User: The target is an acyl carrier protein from Planctomycetota. Its site is a mostly helical surface where acidic side chains surround a hydrophobic patch.

Target sequence: MDNPSQLANLEAAESKIIEYLKKIVGGAPRPDDSLAVLGVDSVAMAELTFELEKQFSIQIDDDILDVDTIRELTHYVLSRQKQ

Starting minibinder, 69 residues: PPPPSEEEERNRAVLRIFLLLIKKAKRQGGPDPESLRFIELARDKAIEAFRDDPEALEVIFDAYADLLQ

Co-folded model of the target and the binder:
Amino acid sequence: MDNPSQLANLEAAESKIIEYLKKIVGGAPRPDDSLAVLGVDSVAMAELTFELEKQFSIQIDDDILDVDTIRELTHYVLSRQKQ
Amino acid sequence: PPPPSEEEERNRAVLRIFLLLIKKAKRQGGPDPESLRFIELARDKAIEAFRDDPEALEVIFDAYADLLQ
């Protein structure tokens, strides 16, 4: 069960991820946008995982390849953040 | 030993994504054309990044060759 503190953490992480994606692919990425539709190829994905591991102190695994949208990416990142 | 530089960490991220894409394609019974394109893009980037590392290059070429069997 999510509480207000957890919702604020989700929104903050999502905003930061959108900032990184804007630097990589440009435009105005939104939470419901698909990474594939935004043009994130395998090289861009590698850059993204490097930034995510550093900024959120996480370790990326193969589940990241099943992430579709920015919202889903944010949930993935937060689920790994305890590591 | 000294900690890895940012460049080394970025290079390892490319190799990791390449290997993860290979792993996923194998689970799905082989790559479709879009997946193969992503794999080959990551492969080419990893080859450039690890050009002076024969052990890493062997891993890259072996994984790619195994996928295509």
């Amino acid at each position: 069960m999510d509480n207000p503190s957890q919702l604020a953490n989700l929104e903050a992480a999502e905003s930061k991820i959108i900032e990184y994606l804007k630097k990589i692919v440009g435009g105005a990425p939104r939470p419901d946008d698909s990474l594939a539709v935004l043009g994130v190829d395998s090289v861009a994905m590698a850059e993204l995982t490097f930034e995510l591991e550093k900024q959120f102190s996480i370790q990326i695994d193969d589940d990241i390849l099943d992430v579709d949208t920015i919202r889903e990416l944010t949930h993935y990142v937060l689920s790994r953040q305890k590591q | 030993p000294p900690p890895p530089s940012e460049e080394e960490e970025r290079n390892r991220a490319v190799l990791r994504i390449f290997l993860l894409l290979i792993k996923k394609a194998k689970r799905q019974g082989g790559p479709d054309p879009e997946s193969l394109r992503f794999i080959e893009l990551a492969r080419d980037k990893a080859i450039e990044a690890f050009r002076d590392d024969p052990e890493a290059l062997e891993v890259i070429f072996d994984a790619y060759a195994d996928l295509l069997q």

How do the two meet?

Model: All structures and binding effects here are computed predictions, not laboratory measurements. Binder helix 1 covers target M45, A46, F50 and L65 and pairs basic side chains with nearby acids. Helix 2 meets target D41, S42 and V43. Every swap is made in the binder, on the running best, which is initially this starting design.

User: Binder R10 forms salt bridges with target E47 and E51 and touches F50, while binder L41 rests on target D41 and V43. Does binding rise after R10→V + L41→E?

Model: No, predicted binding falls sharply. V10 keeps only target F50. E41 hydrogen-bonds to target S42 but sits near D41, and binder F38 and A42 lose their backbone hydrogen bonds with S42. Lost charge pairing and new repulsion probably both contribute.

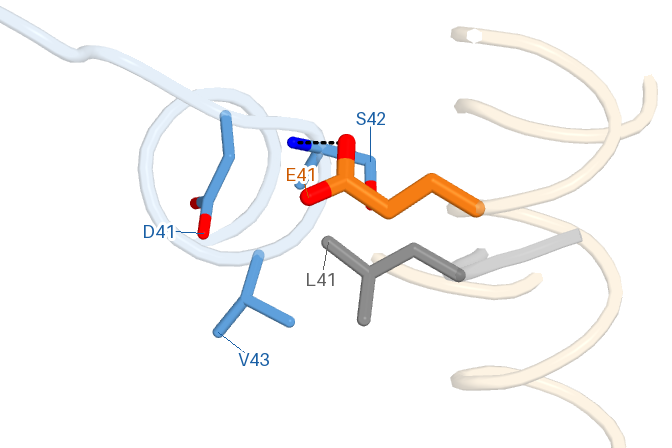
L41→E is shown by target D41, S42 and V43, with the old side chain gray, the new one orange and target residues blue. These views use one predicted model apiece and draw its polar contacts as dashes; a bond that most other predictions lack is treated as absent in the text.

User: Binder A13, on helix 1, touches target A46, a turn from R10 and its salt bridges. Does R10→H + A13→M weaken or strengthen the association?

Model: It greatly weakens the modelled association. M13 reaches target A46, T49 and F50, but H10 has no stable partner, and binder E6 and K23 lose their salt bridges. Added bulk at 13 may shift the helix, though the swaps' effects cannot be separated.

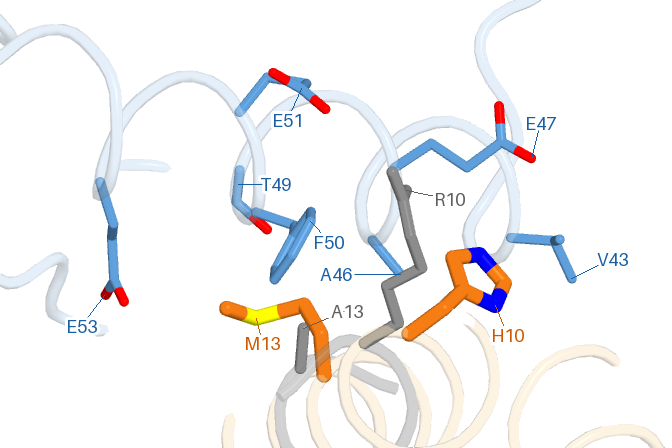
R10→H + A13→M is shown with target A46, E47, T49, F50 and E51.

User: On helix 1, R16 pairs with target E53, I17 lies against target M45 and A46, and R27 pairs with target D62. Does R16→V + I17→V + R27→N retain, exceed or fall short of the running best's binding?

Model: It is predicted to fall far short. V17 keeps both partners and adds target S42, but V16 and N27 disengage. Binder R12 picks up target E53, apparently too little to replace the missing arginines.

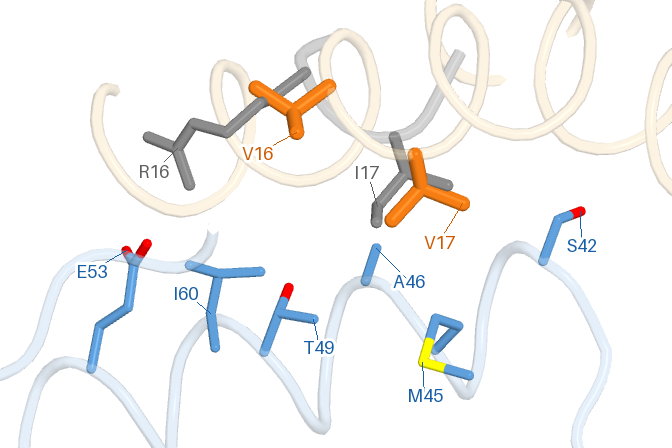
R16→V + I17→V is shown with target S42, M45, A46 and E53.

User: Binder L20 touches target D62. On helix 2, A42 has a backbone hydrogen bond with target S42, and K45 leans on target V43. Is binding preserved with L20→N + A42→T + K45→P?

Model: No, expected binding is greatly reduced. No reliable bound arrangement emerges, so contacts cannot explain it. Proline may disrupt helix 2, since it lacks a backbone amide hydrogen.

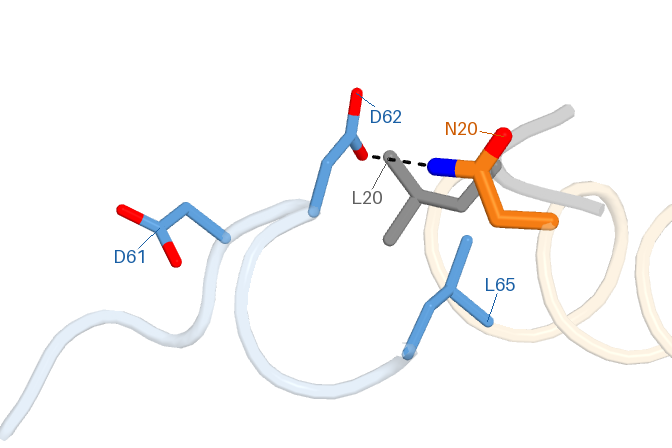
L20→N is shown with target D61, D62 and L65.

User: Binder V14 touches target A46, L20 touches target D62, and the binder's own F50, on helix 2, has no lasting target contact. Does binding rise after V14→Y + L20→M + F50→L?

Model: Yes, predicted binding rises, and this becomes the running best. Y14 sits against target A46 and E47, hydrogen-bonding to the latter. Flexible M20 spreads over target D61, D62 and L65, while L50 stays out of the interface. Broader coverage may explain the gain, but no single swap can be credited.

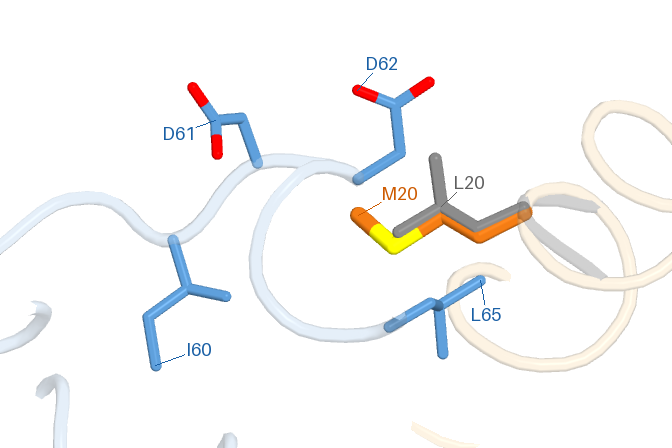
L20→M is shown with target I60, D61, D62 and L65.

User: Binder R16 now bonds to the target's I60 backbone as well as E53. I17 covers target M45 and A46, and L41 covers target D41 and V43. Does R16→N + I17→N + L41→Q weaken or strengthen the association?

Model: It weakens it severely in the prediction. N16 loses both partners. N17 and Q41 hydrogen-bond to the target's S42 backbone, and Q41 also to target D41, but they leave M45 and V43. The new bonds probably cannot repay the lost salt bridge and hydrophobic packing.

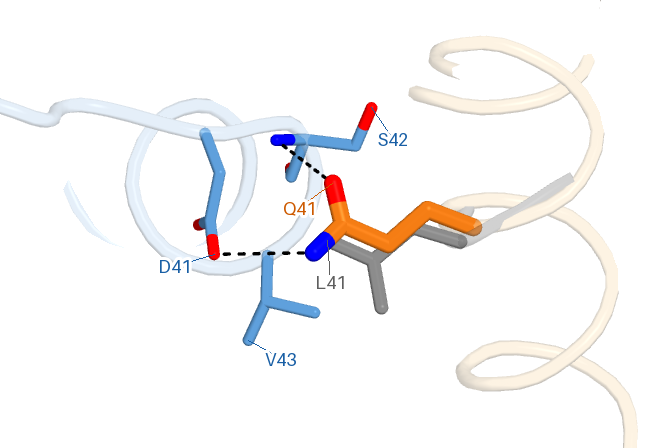
L41→Q is shown with target D41, S42 and V43.

User: Binder E9, on helix 1, touches target F50, and L41 touches target D41 and V43. Does E9→A + L41→E match, exceed or fall short of the running best?

Model: Its computed binding falls short. A9 still touches target F50, whereas E41 gives up target V43 and brings a negative charge near D41. That repulsion is a plausible cause.

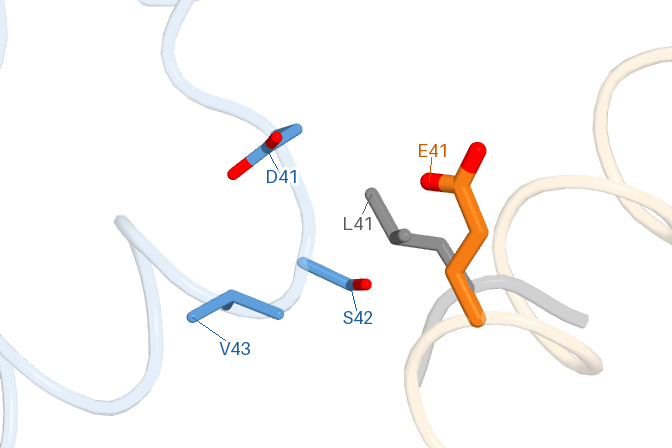
L41→E is shown with target D41, S42 and V43.

User: Binder R16 holds target E53 and I60, M20 spans target D61, D62 and L65, and A42 bonds with target S42. Is binding preserved with R16→H + M20→F + A42→L?

Model: No, predicted binding drops steeply, and the binder cannot be placed with confidence. Losing arginine's charge or crowding the interface could matter, but there are no dependable contacts to check.

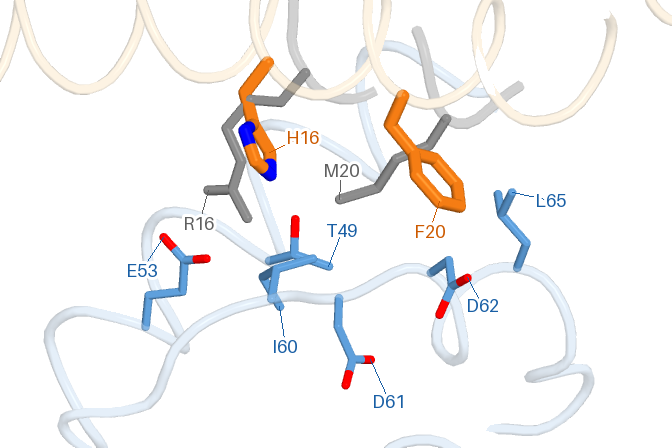
R16→H + M20→F is shown with target E53, I60, D61, D62 and L65.

User: Binder E9 rests on target F50, and I17 on target M45 and A46. Does binding rise after E9→D + I17→A?

Model: No, it is predicted to fall. D9 keeps target F50, and binder A13 joins it there. However, A17 reaches only target A46, and binder M20 slips off target L65. Alanine seems too small to cover this hydrophobic patch.

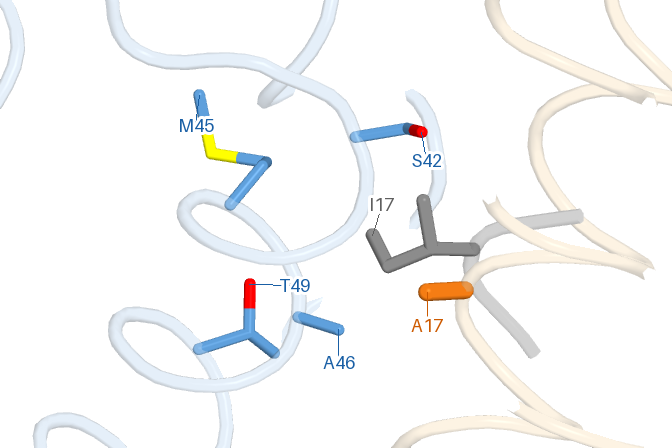
I17→A is shown with target S42, M45, A46 and T49.

User: On helix 1, L21 and K24 both touch target L65, and K24 also bonds to its backbone and pairs with target D66. Does L21→N + K24→R weaken or strengthen the association?

Model: It weakens the computed association greatly. Both residues still touch target L65, and R24 keeps the salt bridge, but the backbone bond disappears and binder M20 leaves L65. Polar asparagine is probably a poor neighbour for that leucine.

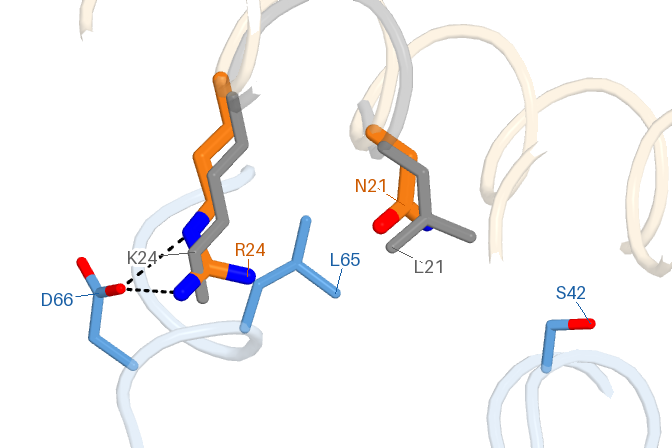
L21→N + K24→R is shown with target S42, L65 and D66.

User: In the running best, R10 lies on target F50, R16 holds target E53 and I60, and R27 only grazes target D62 and D66. Does R10→I + R16→Q + R27→Y retain, exceed or fall short of its binding?

Model: It falls far short in the prediction, with no trustworthy placement to inspect. Removing three positive charges may reduce attraction to this acidic surface.

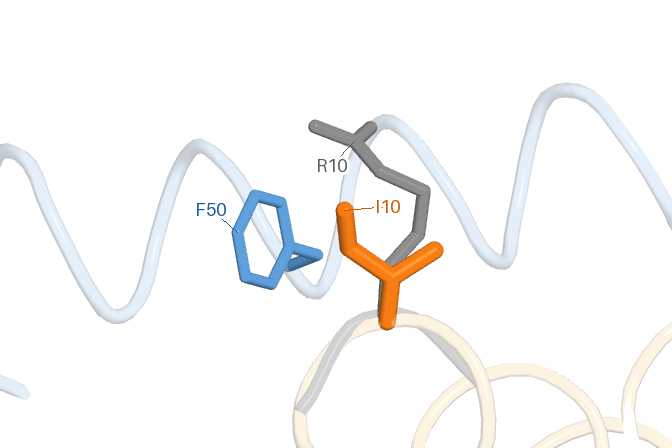
R10→I is shown by target F50, with the variant overlaid on the earlier design's pose.

User: Binder A13 just brushes target A46 and F50, as R27 does target D62 and D66. Is binding preserved with A13→E + R27→M?

Model: No, modelled binding is much reduced. E13 touches target T49 and F50 but approaches E53, and M27 finds no stable partner. Binder E9 loses target F50, and I17 loses target M45. As with methionine, position 13 may lack room, here with repulsion added.

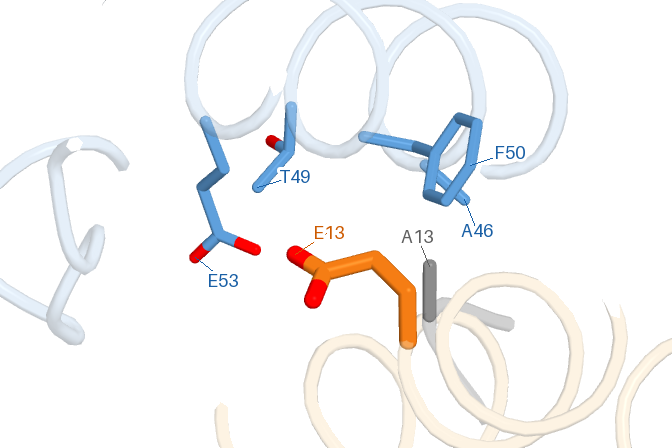
A13→E is shown with target A46, T49, F50 and E53.

User: Binder Y14 touches target A46 and bonds to E47, while L41 covers target D41 and V43. Does binding rise after Y14→L + L41→E?

Model: No, expected binding falls a long way. L14 touches target V43 and A46 but cannot bond to E47. E41 again sits near target D41. Binder I17 gains contact with target S42, but F38 and A42 lose their backbone bonds to it, suggesting that helix 2 is unsettled.

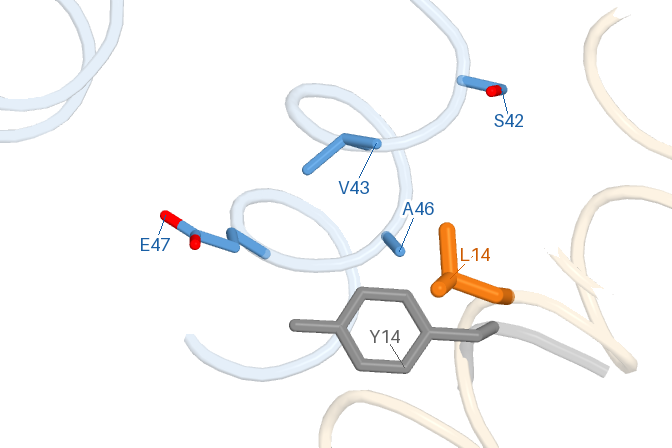
Y14→L is shown with target S42, V43, A46 and E47.

User: Binder Y14 bonds to target E47, R16 holds target E53 and I60, and L21 rests on target L65. Does Y14→L + R16→D + L21→I weaken or strengthen the association?

Model: It is predicted to weaken it greatly. L14 lies on target V43 and A46, D16 disengages, and I21 only skims target S42 and L65. Binder L41 also loses target D41, and A42 its bond with target S42. Replacing arginine with an acid near target E53 is probably part of the cost.

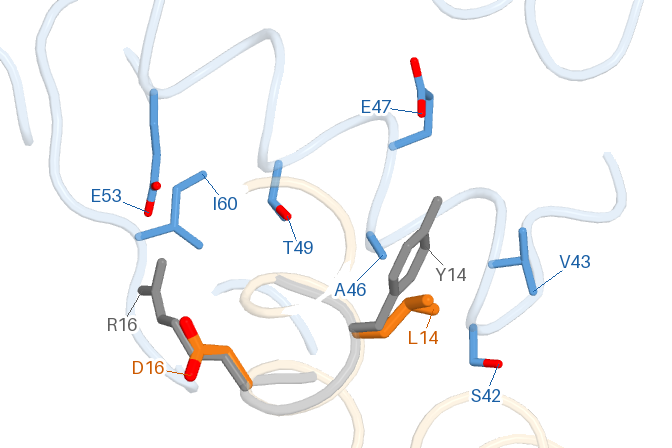
Y14→L + R16→D is shown with target V43, A46, E47, E53 and I60.

User: Binder Y14 covers target A46 and E47, and I17 covers target M45 and A46. Does Y14→V + I17→M retain, exceed or fall short of the running best's binding?

Model: It retains about the same predicted binding, so the running best stays. V14 hardly reaches target A46, while M17 keeps both of isoleucine's partners. Either tyrosine's hydrogen bond matters little or methionine compensates for its loss.

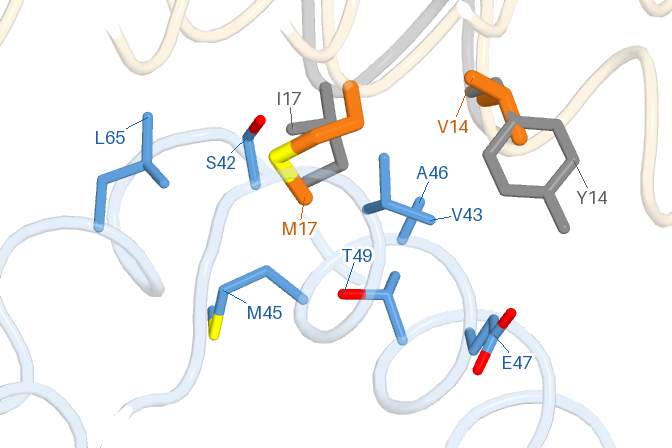
Y14→V + I17→M is shown with target M45, A46 and E47.

User: On helix 2, F38 touches target D41 and S42, and both F38 and A42 make backbone hydrogen bonds with that serine. Is binding preserved with F38→Q + A42→I?

Model: It is preserved and improved in the prediction, making this the running best. Q38 keeps target D41 and hydrogen-bonds to both the backbone and side chain of S42. I42 nestles against target S42 and V43, although binder M20 loses target L65. Polar bonding beside added hydrophobic packing plausibly suits this spot, but neither swap is tested alone.

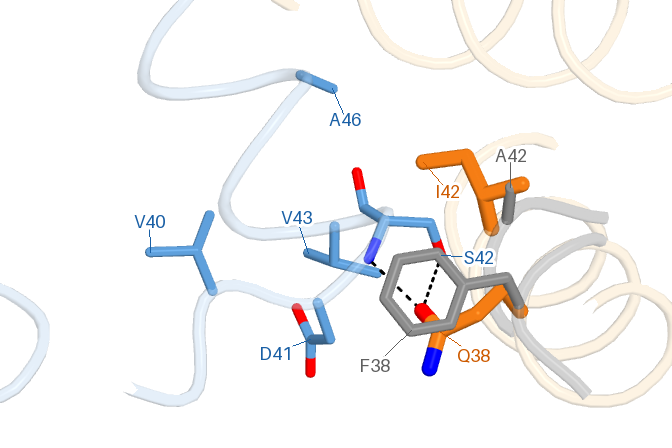
F38→Q + A42→I is shown with target D41, S42 and V43.

User: On helix 1, E9 touches target F50, while E8 and R12 have no consistent target partners. Does binding rise after E8→D + E9→Q + R12→M?

Model: No, computed binding stays about flat, and the swaps are not kept. Q9 still touches target F50, and D8 and M12 remain unengaged, which probably explains the tolerance.

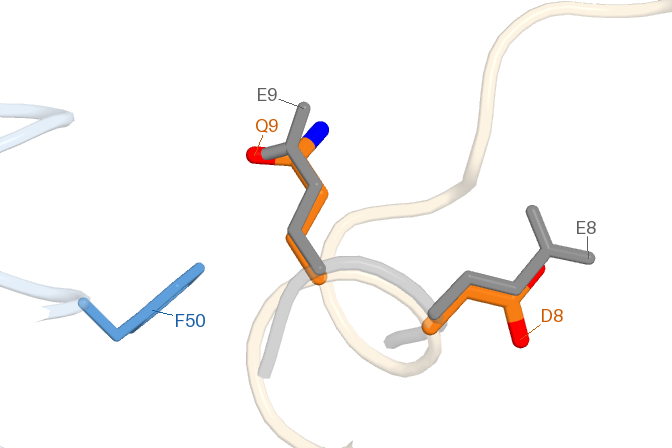
E8→D + E9→Q is shown with target F50.

User: Which design is best overall?

Model: The one carrying V14→Y + L20→M + F38→Q + A42→I + F50→L. It is predicted to bind far better than the start, with a confidently modelled interface.

Its sequence: PPPPSEEEERNRAYLRIFLMLIKKAKRQGGPDPESLRQIELIRDKAIEALRDDPEALEVIFDAYADLLQ

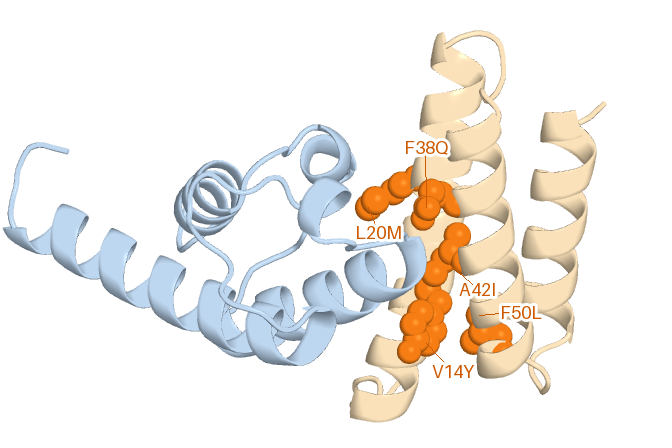
The whole final complex is shown with the target pale blue, the binder pale orange and side chains that differ from the start as orange spheres.

User: What does this target want from a binder?

Model: The predictions favor a hydrophobic centre edged with positive charge, though every design combines swaps, so individual preferences are inferred. On helix 1, they favor isoleucine or methionine at 17 over target M45 and A46, methionine at 20 by target D61 and D62, and leucine at 21 against target L65. Tyrosine suits 14, although valine serves alongside M17. Binder R16, K23 and K24 pair with target E53, D62 and D66, while binder E6, E9 and R10 gather around target F50.

On helix 2, they favor glutamine at 38 for bonding to target S42, with leucine at 41 and isoleucine at 42 covering target V43.

They disfavor acids at binder positions 13, 16 and 41, bulk at 13, small or polar residues at 17, asparagine at 21, proline within helix 2, and removing the interface arginines. Binder positions 8, 9 and 12 appear more forgiving.